The target was an esterase from Pseudomonadota.

Target sequence: MAPLDSMDAYIAYAEKQAAFVSQVSLYTYIKTRAGTQWPKLFEDETYLKSMKMARWHIFGAAVADLSIYLGAMLVKRGAADARTAQDLSRQVIIRILSNYQQDDIPAKDFAEMTDEGLLRCDHADWTELAEGPAAFQPSADALIRWAPIADELKTLDEEIVRNSIHMRWINVRRDIKDNLVADAVIASA

Starting minibinder: MEEEIKKLKKEVDKFIRELPLSKEEISALKSGIRQLEKYVDEGKIIYIPKNISSFLAFIEENNQ

In silico complex, binder last:
């Protein structure tokens, strides 16, 4: 894996990982629940619209999770103070989500997701690095909330679905910890 | 501790079966089990995770 040694490098990586985790987590869950019916669902226009909205909400939450993780890592490694961490984390959210302003997502939903992510940055505790069971829960919450699956089934599935996306995030956080060059990221900002 | 690890292995096997996981994800779960077994073999005092959520926390703690 290439080093994460600039804001541009981190932003590209975070966008890719948020897209990957959101898509794989959602589609795997749908395919598992639909069984042999899943190809038919992926051809249904109404269902596709619901899947796109779900993927967007998971993606937006994931971008915010990864953005705050960068800021907290920079503070933990002594490369930034809390104000700088907040400012850089807001930049990650804005720069990633701006790539999607012309997507099929209604402008109101786009603005709300961006504002939610920025609000999270404004209230974050930059001395706390996201690890363990509580880490990256907003993207897991979005998956459970927005997956186009009956609420009764989601209640039964919640624990395993949360554990599955949590496992994916543990791998992503490990790769960031191993490859982030905090001083170089700050120098590029 | 042997019986607790055996129970955890069953929970991990169930987790792997219930949702498709990548080869990398499965490898990480199996590596976590091996790390627990290593600590027990070394005579270290540890708490064995009782469910998947606490096991994932153990895995992440040992990625440091």
């Amino acid at each position: 894996m290439a080093p994460l040694d600039s804001m541009d490098a981190y932003i590209a990586y975070a966008e890719k990982q948020a897209a990957f985790v959101s898509q794989v987590s959602l589609y795997t869950y749908i395919k598992t629940r639909a069984g042999t019916q899943w190809p038919k669902l992926f051809e249904d226009e109404t269902y596709l619209k619901s899947m796109k909205m779900a993927r967007w909400h998971i993606f937006g939450a994931a971008v915010a999770d990864l953005s705050i993780y960068l800021g907290a890592m920079l503070v933990k490694r002594g490369a930034a103070d809390a104000r700088t961490a907040q400012d850089l984390s807001r930049q990650v959210i804005i720069r990633i989500l701006s790539n999607y302003q012309q997507d099929d997502i209604p402008a109101k939903d786009f603005a709300e997701m961006t504002d939610e992510g920025l609000l999270r940055c404004d209230h974050a505790d930059w001395t706390e690095l996201a690890e363990g069971p509580a880490a990256f829960q907003p993207s897991a919450d979005a998956l459970i909330r927005w997956a186009p699956i009956a609420d009764e089934l989601k209640t039964l599935d919640e624990e395993i679905v949360r554990n599955s996306i949590h496992m994916r995030w543990i791998n992503v956080r490990r790769d960031i910890k191993d490859n982030l060059v905090a001083d170089a990221v700050i120098a590029s900002a | 501790m042997e019986e607790e690890i055996k129970k955890l292995k069953k929970e991990v096997d169930k987790f792997i079966r219930e949702l498709p996981l990548s080869k990398e994800e499965i490898s990480a779960l199996k590596s976590g089990i091996r790390q627990l077994e290593k600590y027990v073999d070394e005579g270290k005092i540890i708490y064995i995770p009782k469910n998947i959520s606490s096991f994932l926390a153990f895995i992440e703690e040992n990625n440091q």

All structures, and every judgment that a mutation strengthened, weakened or preserved binding, were computed rather than measured.

It was through P20G/A28Q/N63D/Q64N that the binder was first modified, and its predicted affinity rose. The starting design had no reliable placement on the target, but this mutant did. Binder Q28, in helix 2, lay against target M167 and hydrogen-bonded to N171, while binder D63, in the C-terminal tail, formed a salt bridge with target R174. The binder's loop residue G20 only grazed target T28 and T32, and its N64 made no lasting contact. The polar pairings plausibly helped, though no mutation was tested alone. This mutant became the baseline.

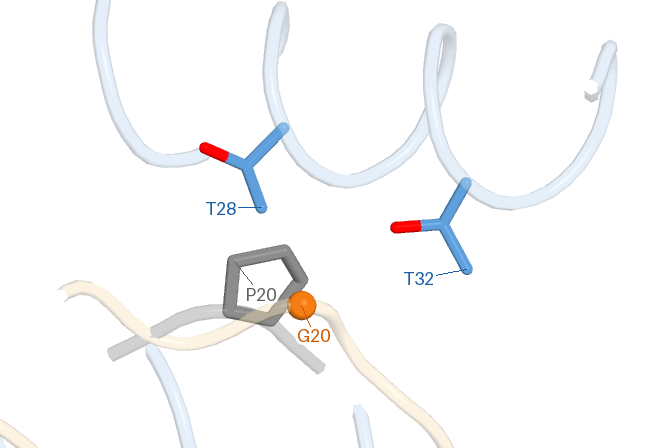
P20G beside target T28 and T32, with the old side chain in gray, the new one in orange and target residues in blue. In every panel, a dashed line is a polar contact in that particular model; some don't hold up in repeat predictions, and the text doesn't count them.

The E60R change hurt predicted binding badly. In the baseline, binder E60 in helix 3 rested on target I170 and formed salt bridges with R173 and K177. Arginine put a positive charge beside those two basic residues, which probably explains why the mutant could not be placed with confidence. E60 was kept.

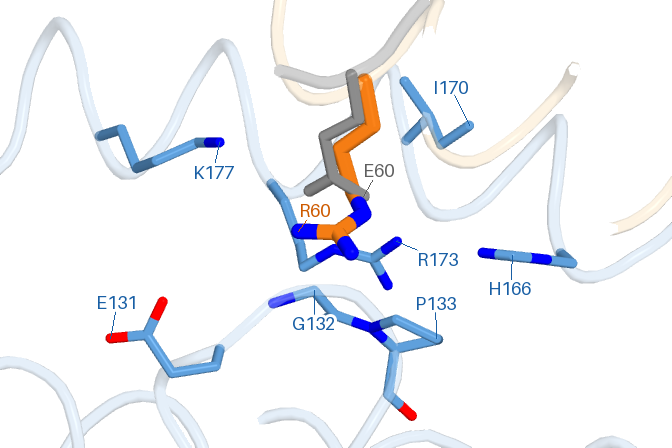
E60R laid onto the earlier design's pose, with target I170, R173 and K177.

Our model suggested that L19Y/Q28A/E60D/N64Q greatly hindered recognition of the target, and the baseline stood. Binder L19, in helix 1, had sat against target Y29, T32, I160 and S164. The mutant enlarged that side chain, removed the amide that bonded to target N171 and shortened the acid that reached target R173 and K177. Any of these could have cost it a defined pose.

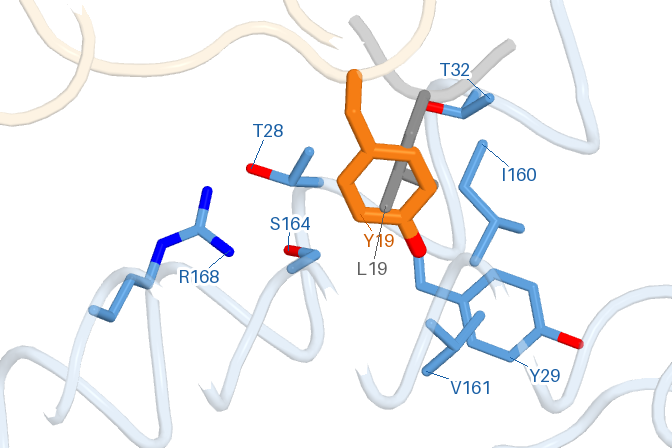
L19Y among target residues including Y29, T32, I160 and S164.

F15I/L19F likely disfavored complex formation by a wide margin and was dropped. Binder F15, also in helix 1, had covered target I160, N163 and S164. Losing its ring and adding one at position 19 may have spoiled the fit over this patch, but there was no trustworthy pose to check, and the two effects could not be separated.

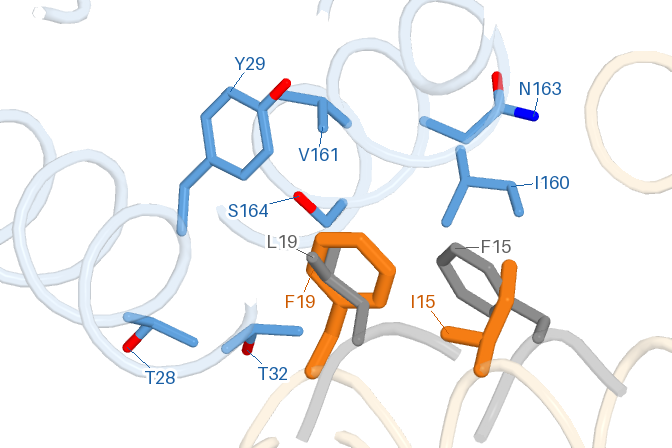
F15I/L19F with target residues including Y29, T32, I160, N163 and S164.

For G20Q/E60D, the computed binding verdict was unfavorable. Binder Q20 found no stable partner. Binder D60 kept target I170 and the salt bridge to R173 but lost the one to K177. It hydrogen-bonded to target H166 and the G132 backbone, close to the like charge of E131. Elsewhere, binder A57 gained contact with target P133, and binder L19 lost target T32. The new hydrogen bonds apparently did not make up for the other changes, and the baseline was retained.

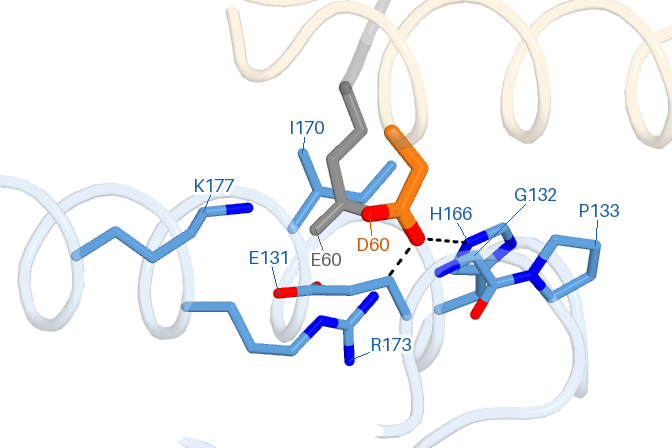
E60D with target residues including E131, G132, H166, R173 and K177.

When L19A was introduced, the modelled complex was much tighter. Leucine had pressed against target Y29, T32, I160 and S164, whereas alanine only brushed T28, I160 and S164. Across the interface, binder A57 now met target P133, and binder E60 met target E131 despite their like charges. Removing bulk may have let the whole binder settle better, although the local contacts alone do not explain so large a gain. L19A joined the baseline.

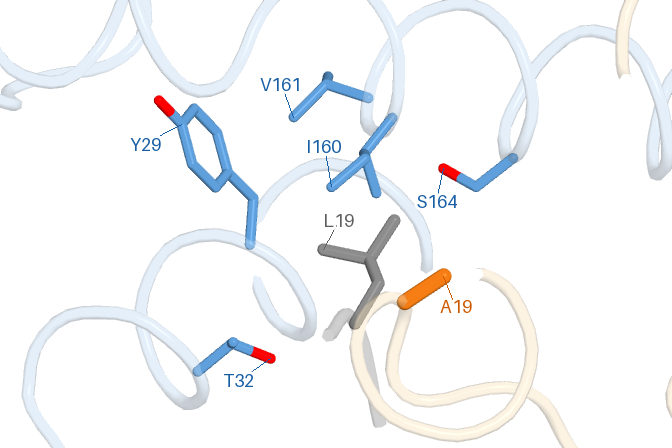
L19A with target Y29, T32, I160, V161 and S164.

The binder was next modified through S53D/E60P, and its predicted affinity fell sharply. Binder S53 had lightly touched target P133 and N163, while binder E60 had a salt bridge to target R173 and a hydrogen bond to the G132 backbone. Proline offers neither side-chain interaction and tends to disrupt helices, though the added charge at position 53 may also have mattered. No convincing pose emerged, and neither mutation was kept.

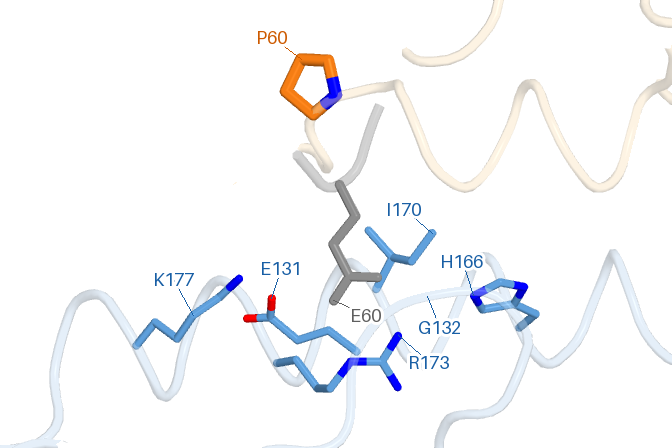
E60P laid onto the earlier design's pose, with target E131, G132, I170 and R173.

The L56Y change severely hurt predicted binding and was discarded. Binder L56, in helix 3, had nestled among target N163, H166, M167 and I170. With tyrosine there, the binder had no well-defined position, suggesting that this site suits a compact aliphatic side chain better than a longer ring with a polar tip.

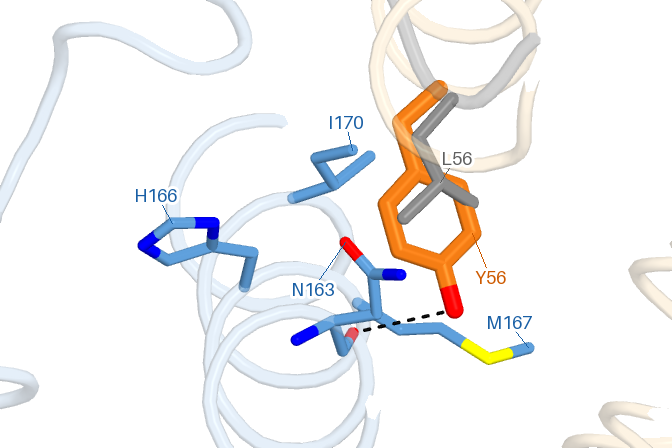
L56Y with target N163, H166, M167 and I170.

Our model suggested that L21A hindered recognition of the target. Binder L21, in the loop after helix 1, had only skimmed target S164 and R168, and alanine lost even that. The leucine may have contributed through this light contact or by supporting the loop. It stayed in the baseline.

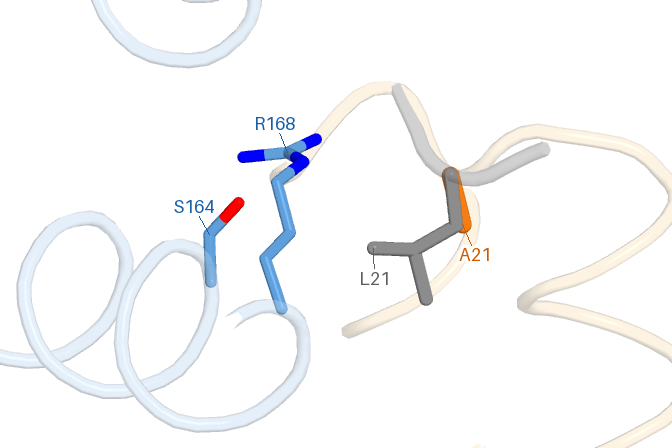
L21A with target S164 and R168.

A19G/E25D/L56F/D63E was predicted to strongly disfavor complex formation. Binder E25, in helix 2, had lain against target M167 and paired with R168, and binder D63 had paired with target R174. Both acids kept their charge but changed their reach. Meanwhile, glycine may have loosened helix 1, and phenylalanine may have crowded the site of binder L56. The mutant had no dependable pose to distinguish these causes and was set aside.

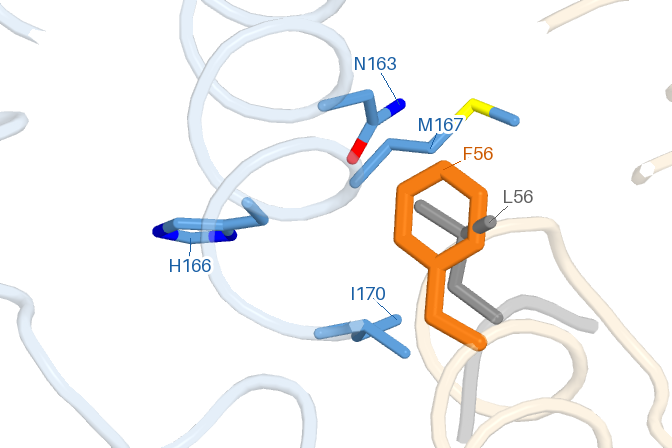
L56F with target N163, H166, M167 and I170.

For F15S/Q28V, the predicted binding verdict was very unfavorable. Serine removed the binder's ring from target I160, N163 and S164, and valine could not replace the hydrogen bond from binder Q28 to target N171. Either loss might account for the mutant's uncertain placement. The baseline was unchanged.

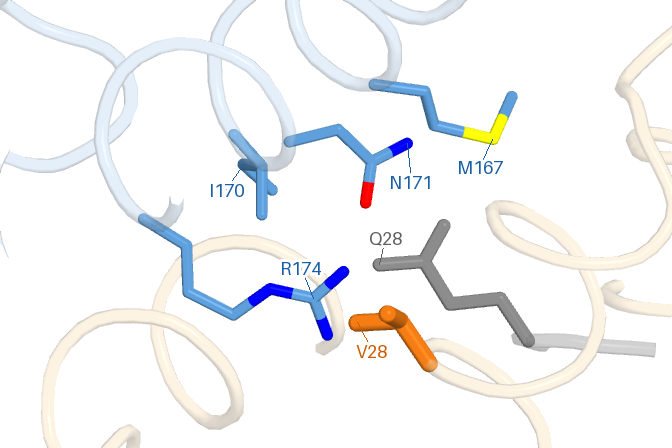
Q28V with target M167, I170, N171 and R174.

When L29V was introduced, the modelled complex was weaker. Both leucine and valine at this helix 2 position contacted target M167, but in the mutant, binder E60 no longer rested on target E131. The shorter, beta-branched valine may have shifted the binder's helices, though the contacts give no clear explanation. L29 was kept.

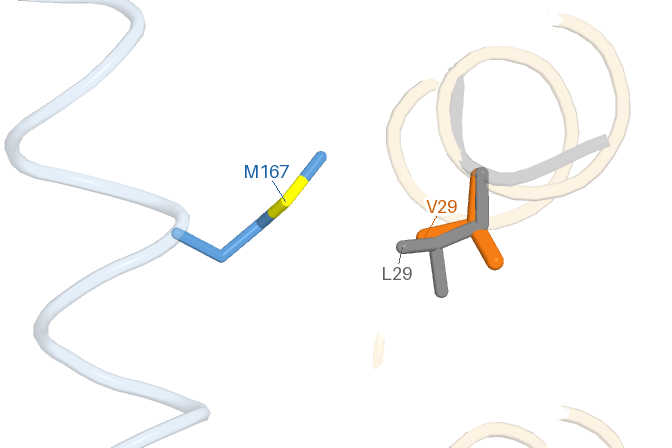
L29V with target M167.

It was through A19F/G20E/L56F/A57R that the binder was then modified, and its predicted affinity dropped steeply. Binder A19 and G20 had been marginal contacts near target T28, binder L56 had filled the site beside target M167, and binder A57 had sat against target P133. All four residues grew, so crowding is a reasonable guess for the loss of a clear pose, but no single mutation could be blamed. None was carried forward.

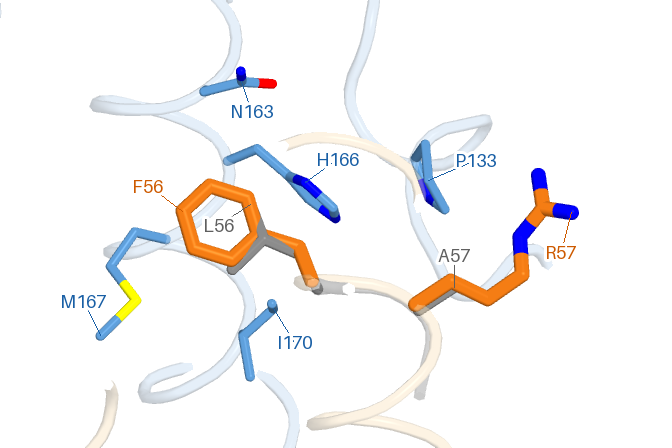
L56F/A57R with target P133, N163, H166, M167 and I170.

The I16A/Y47K change helped predicted binding. Neither binder position, 16 in helix 1 or 47 in a loop, made a persistent contact with the target before or after, so the contacts do not explain the gain. An indirect effect on the binder's own fold is possible. Both mutations entered the baseline.

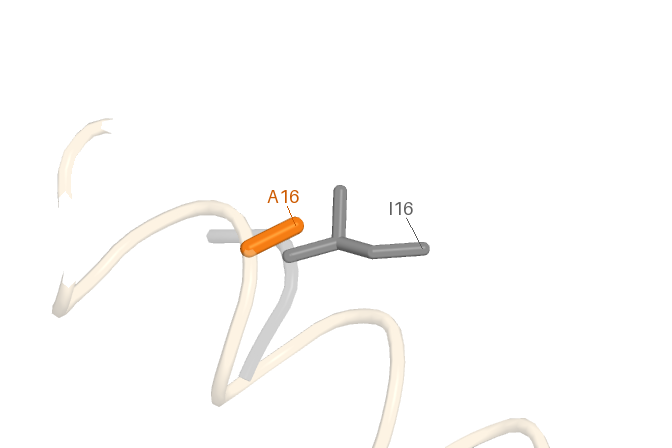
I16A, with no target residue close enough to be drawn.

Our model suggested that L21A, tried again on this baseline, greatly hindered recognition of the target. Binder L21 had made only glancing contact with target S164, M167 and R168, yet without it the binder could no longer be reliably placed. Losses in two backgrounds suggest that this leucine did more than its contacts showed, perhaps by shaping the turn between helices 1 and 2. It was again retained.

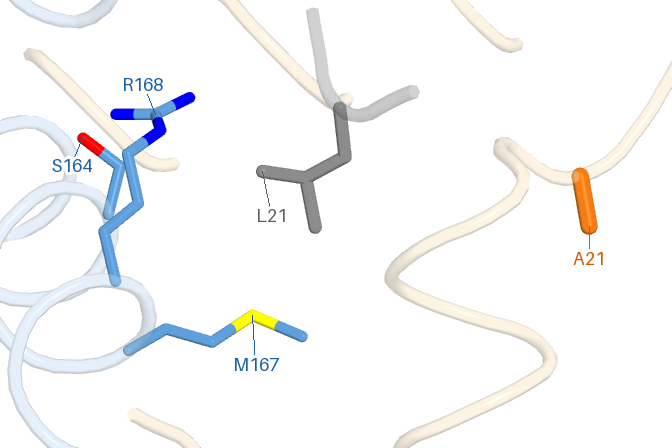
L21A laid onto the earlier design's pose, with target S164, M167 and R168.

A57N/E60D was predicted to disfavor complex formation heavily and was not adopted. Asparagine put a larger, polar group where binder A57 had met target P133. Aspartate shortened the binder side chain that had reached target R173 and the G132 backbone. No credible pose remained. Every mutant containing E60D lost ground, but each carried other mutations, so the cost of the shorter acid itself stayed uncertain.

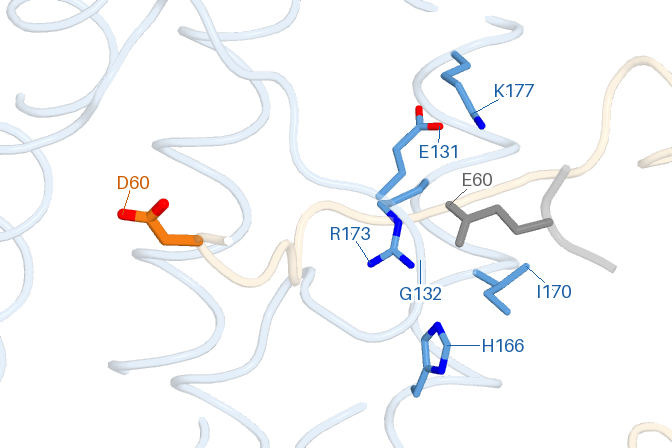
E60D laid onto the earlier design's pose, with target E131, G132, I170 and R173.

The best design overall carried I16A/L19A/P20G/A28Q/Y47K/N63D/Q64N. It was predicted to bind far better than the starting design, and its interface was modelled with confidence.

Final sequence: MEEEIKKLKKEVDKFAREAGLSKEEISQLKSGIRQLEKYVDEGKIIKIPKNISSFLAFIEENDN

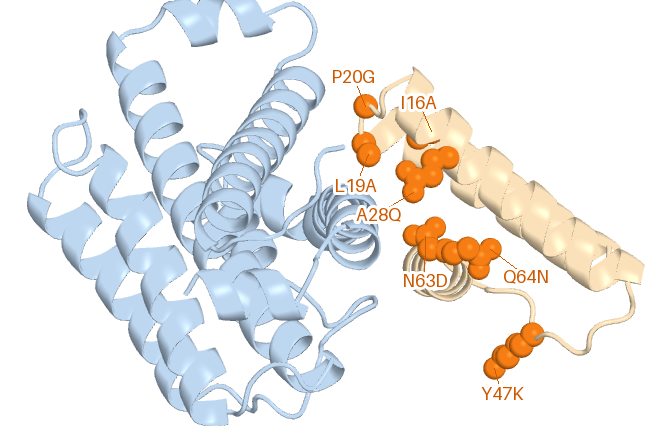
The whole final complex, with the target in pale blue, the binder in pale orange and the side chains that differ from the start as orange spheres.

The predictions favored a binder that covers the target's helical stretch from I160 to R174 with hydrophobic side chains flanked by polar ones. In helix 1, the binder's aromatic F15 lay over target I160, N163 and S164, with binder E18 also against target I160. In helix 3, binder I52 met target N163, binder L56 fitted among target N163, H166, M167 and I170, and the small binder A57 met target P133. In helix 2, binder E25, Q28 and L29 gathered around target M167. The polar pairings used glutamates at binder positions 25 and 60 for salt bridges to target R168 and R173, and glutamine at binder position 28 for a hydrogen bond to target N171. Binder D63 stayed against target R174, though without its earlier salt bridge.

Single mutations gave the firmest guidance: on the binder, the predictions favored alanine over leucine at 19 and keeping leucine at 21, 29 and 56, and they went strongly against arginine at 60. Combined mutants argued more tentatively against aromatic rings at 19, phenylalanine at 56, larger residues at 20 or 57, replacing F15 or Q28, and aspartate or proline at 60.